Client: The target is a bacterial PhnB-like domain-containing protein: MTRPPKVTPFLWYDSDAEEAAEYYVSVIPDSRIVDVMRQGEAALLVTFQIGGVIFTAMNGGPGHPHTDAFSISVTCEDQADVDRVWAALTDGGSEVACGWLKDRYGVSWQVVPKQFYALMSAGTPEQSQRVMQAMMDMVKFDVAGLQAAFDG
The starting minibinder is: SKLTPEELKKQTRAFAESMAKWLKKQAKTPKGRVKARIAHHQVLTALPINNWFADFLEELAELLKDSVPELQRFAKIYKKTAEELKQ

The two are predicted to dock like this:
Amino acid sequence: MTRPPKVTPFLWYDSDAEEAAEYYVSVIPDSRIVDVMRQGEAALLVTFQIGGVIFTAMNGGPGHPHTDAFSISVTCEDQADVDRVWAALTDGGSEVACGWLKDRYGVSWQVVPKQFYALMSAGTPEQSQRVMQAMMDMVKFDVAGLQAAFDG
Amino acid sequence: SKLTPEELKKQTRAFAESMAKWLKKQAKTPKGRVKARIAHHQVLTALPINNWFADFLEELAELLKDSVPELQRFAKIYKKTAEELKQ
């Protein structure tokens, strides 16, 4: 017997909630649509899971744009994973800076390789400063670039 | 590390100066201010386990304290964070 989660992030969409949920589950592995509540043929509420987190997306109409005060952070395994997720999420959206992007619905995402965190943690002060400087100059993260900055 | 404490302090100051210059340039436009907010997030979420980070934040705060209002708000946070890290 599965209980509903006590807390669920709730995303407002003009009319694209189901399309957005299907898109996100196609990008993030081990993800699925959980339930679609319809009003007639149109989806009203979509419950979906990405990265082990249950979300609700609602078709609530215009006038409620997403802001970058909320973002979804994706930790990627390697450059191929970064490239795939970045390309998918920026399709119809926009690149911003330092691993941040806005998808085609205006939702903010961070796409960060695990290597960035590992290099910052393992580095001497000199190495950490170089990695941080390299990251600050990036839009999409480049793992080889971060490693090169670390190495000197 | 291979840097003396004096050399590390000088390098940390230079890095803070470069960052402050970059942030001031970004703050001049609406699009640049979005980038500055994101850079602010990345500065705060970096987790270096050493004392240069506190010194970096102190220097950065000092360099931004008299800039535009958004960067002044960043500076206040950096100063408070640096104080907490030194405890």

Consultant: Every structure and binding effect discussed here is predicted, not measured.

Client: Does the Q11E/T12S variant of the binder enhance binding to the target?

Consultant: No, predicted binding is essentially unaltered. Binder Q11 and T12, in helix 1, lose their hydrogen bonds to target Q129. New contacts may compensate: binder S18 bonds to target Q133, and binder L47 meets target M132. The starting design remains the template, the best design so far.

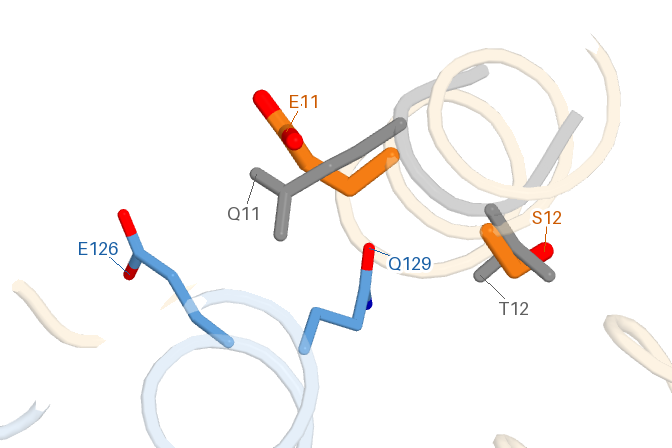
Q11E/T12S near target E126 and Q129, with old side chains gray, new ones orange and target residues blue. Throughout, dashed lines are the polar contacts of just the one model drawn; only those that persist from model to model count as bonds in the text.

Client: Say we engineer in N50S/W52Y. Gain, loss, or no real change?

Consultant: No real change is predicted. Binder loop residue N50 only grazes target P125, so serine sacrifices little. In helix 3, binder Y52 keeps tryptophan's contacts with target P125 and Q129, and hydrogen-bonds to the latter.

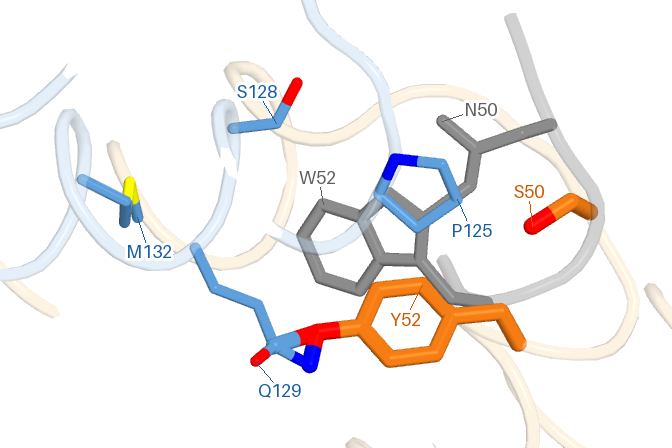
N50S/W52Y near target P125, S128 and Q129.

Client: After Q11E/W52Y, does the binder attach better than before?

Consultant: No, it is expected to attach about as before. Binder E11 loses the hydrogen bond to target Q129, and the tyrosine finds no lasting partner. Binder L47 settles against target M120 and M132, perhaps offsetting this.

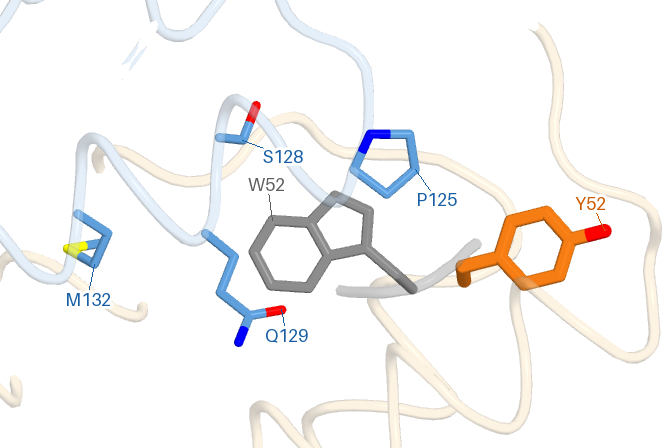
W52Y near target P125, Q129 and M132.

Client: Is L23V/W52Y expected to keep, gain or lose binding?

Consultant: It is expected to keep it. Binder position 23, in helix 1, stays off the target, while binder Y52 reaches only target P125. Tryptophan's broader ring seems dispensable in this template.

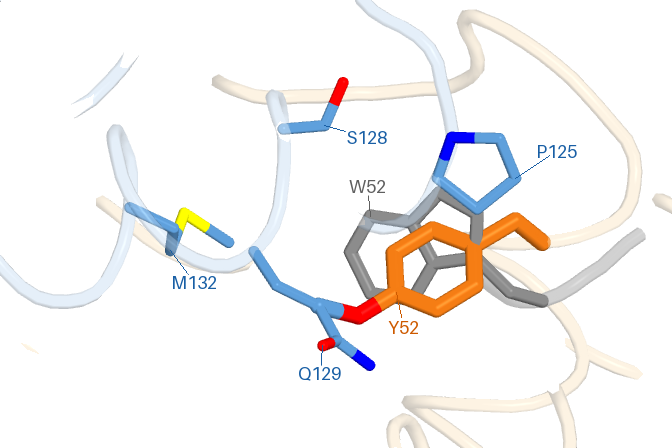
W52Y beside target P125, S128 and Q129.

Client: Is it correct to say that L3Y/F15N outperforms the template?

Consultant: No, it is predicted to underperform. In the template, binder F15 in helix 1 lies against target Q129, M132 and Q133, and binder loop residue L3 brushes target E126. Asparagine may cover that patch poorly, but the variant cannot be placed reliably, so the cause is uncertain.

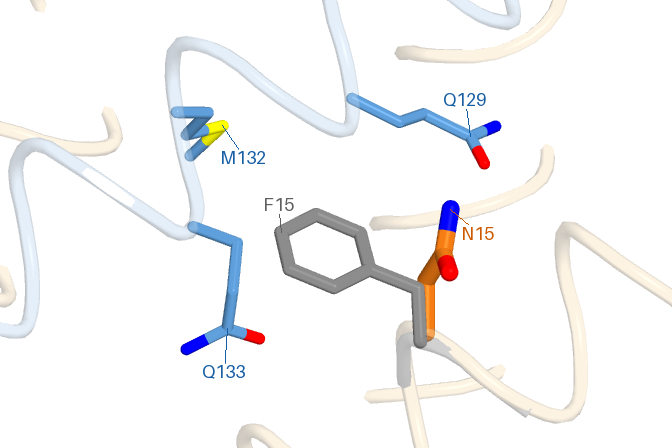
F15N laid onto the template's pose, near target Q129, M132 and Q133.

Client: Would swapping the template for Q72R/E84K improve our hit?

Consultant: No, it is modelled as a lateral change. Both substitutions make binder helix 4 more positive, at positions that engage the target neither before nor after.

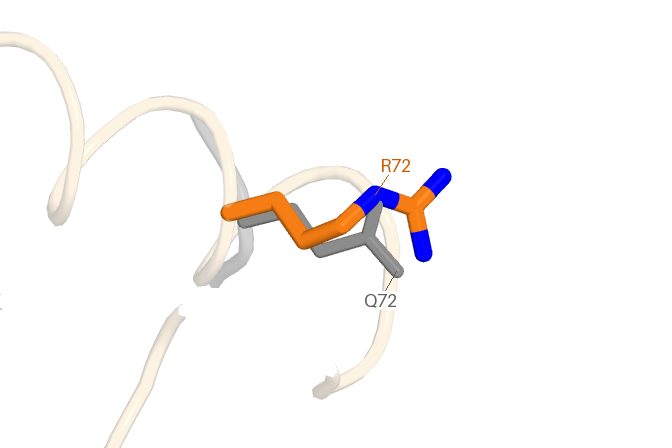
Q72R, with no target residue close enough to draw.

Client: Does I49G/W52Y enhance binding?

Consultant: No, computed binding is about the same. Glycine removes the binder loop's faint touch on target S121, and binder Y52 again meets only target P125. Binder Q11 loses its bond to target Q129, while binder L47 gains contact with target M132.

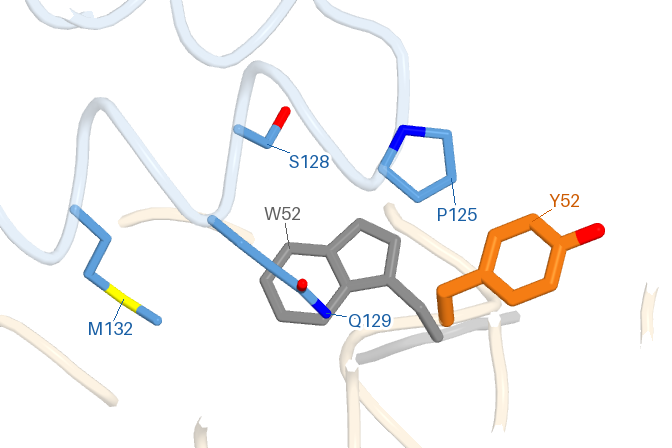
W52Y alongside target P125, Q129 and M132.

Client: Say we introduce A14E/T81Q. Gain, loss, or no real change?

Consultant: No real change is expected. Binder positions 14 and 81, in helices 1 and 4, have no persistent target partner in either form. The starting design is still the template.

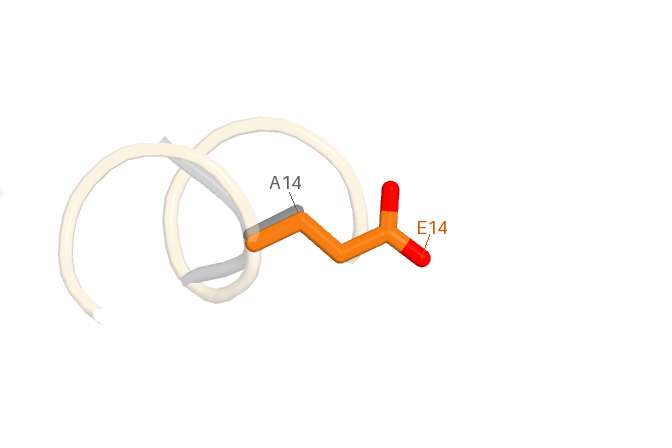
A14E, with no target residue close enough to draw.

Client: After Q26E/I49G, does the binder attach better?

Consultant: Yes, it is predicted to attach better, and this variant becomes the template. The contacts do not explain why: binder position 26 in helix 1 stays clear of the target, and binder G49 merely loses a marginal contact with target S121.

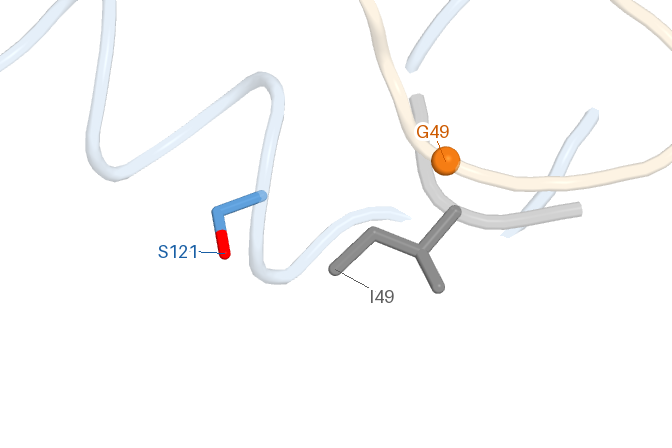
I49G near target S121.

Client: Should we expect L3Y/F15Y to keep, gain or lose binding?

Consultant: It is expected to lose binding, so the template stays. There, binder L3 rests on target E126, and binder F15 on target Q129, M132 and Q133. The variant has no trustworthy placement. L3Y/F15N behaves likewise, so either L3Y or the substitutions at position 15 could be responsible.

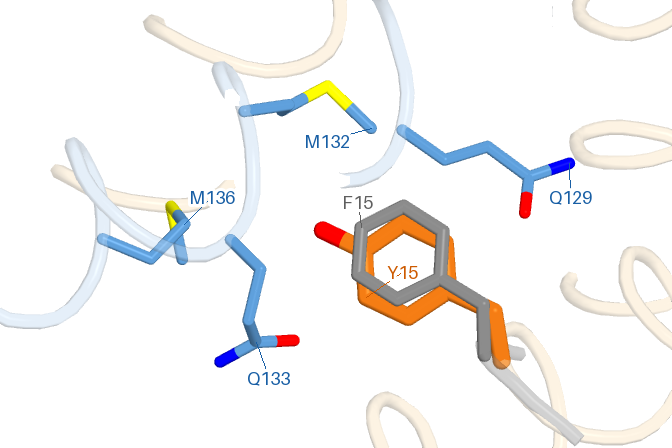
F15Y near target Q129, M132, Q133 and M136.

Client: Is it correct that F15S/Q42Y outperforms the template?

Consultant: Correct, by a large predicted margin, and it becomes the template. Binder Q42, in helix 2, contacts target C98 and M135 and hydrogen-bonds to the C98 backbone. Tyrosine keeps all that and also reaches target V112, F116, M132 and F141. Its ring plausibly fills a hydrophobic pocket that glutamine leaves partly empty.

The binder also shifts, with its S15 bonding to the backbone of target P125 and its Q11 to target T124. The salt bridge from binder R37 to target D68 disappears, as does the bond from binder T12 to target Q129. The pocket is an attractive explanation, but neither substitution is tested alone.

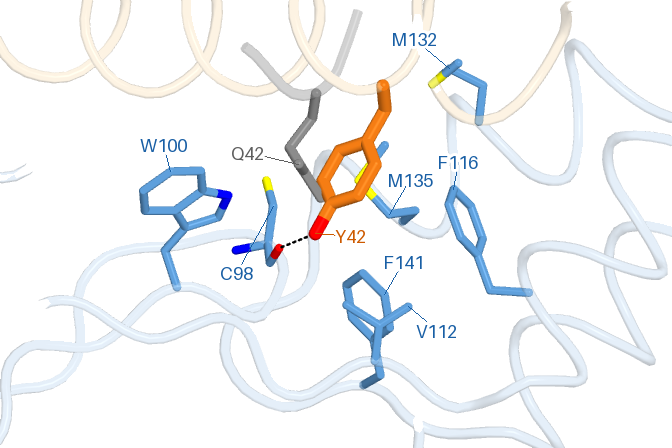
Q42Y among target C98, V112, F116, M132, M135 and F141.

Client: Would swapping the template for Y42A/L47G improve our hit?

Consultant: No, it is a large predicted setback. Binder A42 retains only target M132, losing the backbone bond and the rest of the pocket. Further along helix 2, glycine gives up leucine's contacts with target M120 and M132. Both remove hydrophobic bulk, and glycine may also loosen the helix.

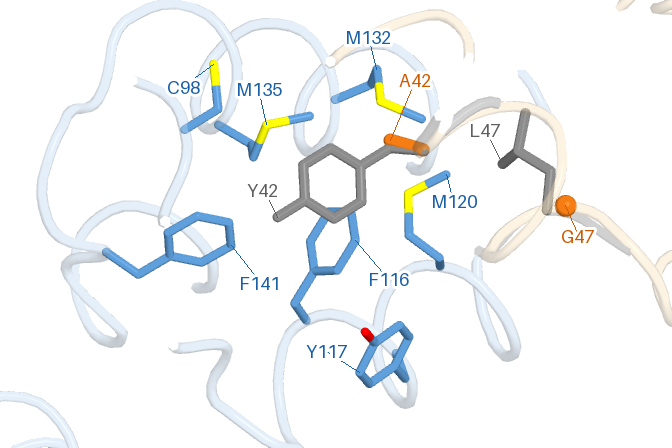
Y42A/L47G near target C98, F116, M120 and M132.

Client: Does A14E/I77T enhance binding?

Consultant: No, predicted binding hardly moves. Neither binder position 14 nor position 77 in helix 4 holds a target contact, before or after. The template stays.

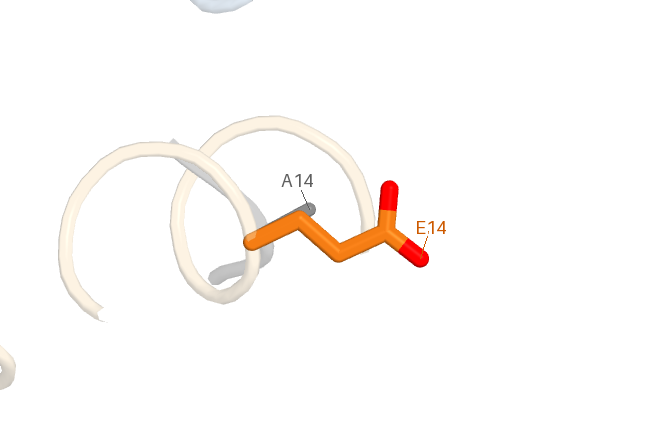
A14E, with no target residue within drawing range.

Client: Say we engineer in A14E/S15F. Gain, loss, or no real change?

Consultant: A predicted gain, making this the template. Binder F15 gives up serine's backbone bond but spreads across target P125, S128, Q129 and M132, while binder S18 gains a hydrogen bond to target Q133. Binder E14 only skims target Q129, and the other variants carrying it are neutral, so the restored ring is the likelier contributor, though it is not isolated.

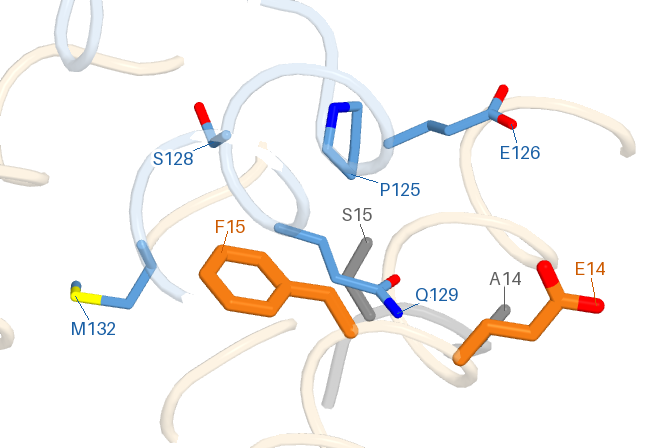
A14E/S15F near target P125, S128, Q129 and M132.

Client: After V34T/N50S, does the binder attach better?

Consultant: No, about as before in the model. Binder position 34 in helix 2 scarcely reaches target V96 either way. Binder N50 bonds to the backbone of target M120 and leans on target S121; serine drops these contacts at no evident cost. The template is unchanged.

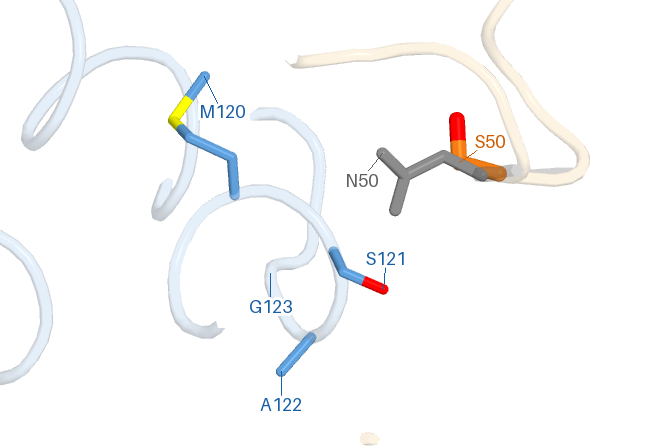
N50S near target M120 and S121.

Client: Is Q11L/F15Q expected to keep, gain or lose binding?

Consultant: A large loss is expected. Binder L11 still touches target P125 and E126, but its nonpolar side chain cannot make glutamine's hydrogen bonds to target T124 and E126. Binder Q15 keeps only target Q129 from the ring's broad footprint. Either loss could matter.

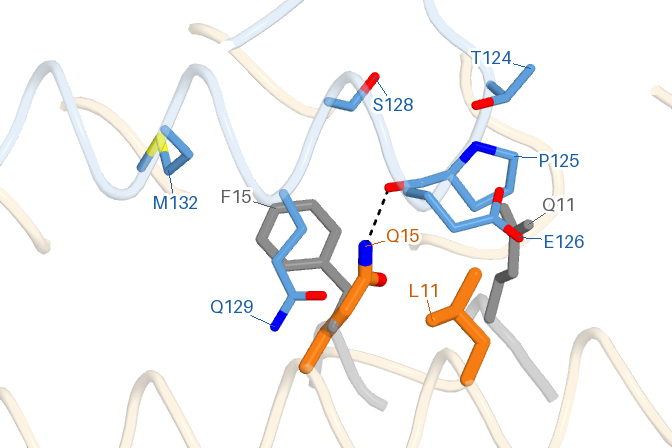
Q11L/F15Q near target T124, P125, E126, Q129 and M132.

Client: Is it correct to say that Y42D/A46L outperforms the template?

Consultant: No, it is predicted to do far worse. Binder D42 touches only target M132 and M135 and loses the bond to target C98. A short, charged side chain probably suits this greasy pocket poorly. Binder L46, in helix 2, keeps alanine's partners, target F116, Y117 and M120, though its extra bulk could also contribute.

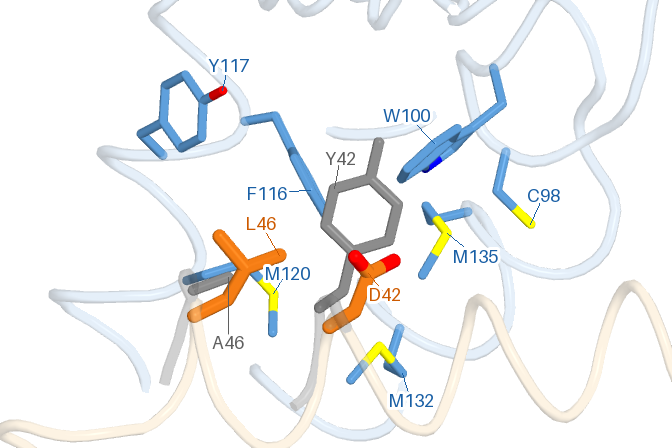
Y42D/A46L near target C98, F116, Y117, M120, M132 and M135.

Client: Which design comes out best overall?

Consultant: The one carrying A14E/Q26E/Q42Y/I49G, with F15 restored, which is predicted to bind far better than the start and has a confidently modelled interface: SKLTPEELKKQTREFAESMAKWLKKEAKTPKGRVKARIAHHYVLTALPGNNWFADFLEELAELLKDSVPELQRFAKIYKKTAEELKQ

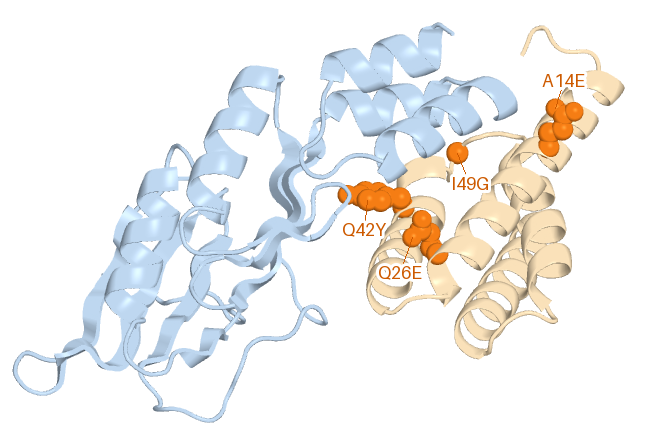
The final complex, with the target pale blue, the binder pale orange and side chains differing from the start as orange spheres.

Client: What does this target want from a binder?

Consultant: The predictions favor tyrosine at binder position 42, combining a ring for the pocket around target V112, F116, M132, M135 and F141 with a hydrogen bond to the target C98 backbone. They favor phenylalanine at binder position 15, covering the target helix from P125 to M132, and, in the final pose, a hydrogen-bonding glutamine at position 11 facing target T124 and E126. Nonpolar binder A46 and L47 extend the interface around target M120.

Binder positions 50 and 52 and the sampled sites in helix 4 tolerate the substitutions tried, while E26 and G49 bring a joint gain that the contacts leave unexplained. Because the substitutions come in pairs, individual roles are inferred, but the predictions argue against small or charged residues at binder position 42, glycine at 47, tyrosine at 3, and losing the hydrogen bonds at 11 together with the ring at 15.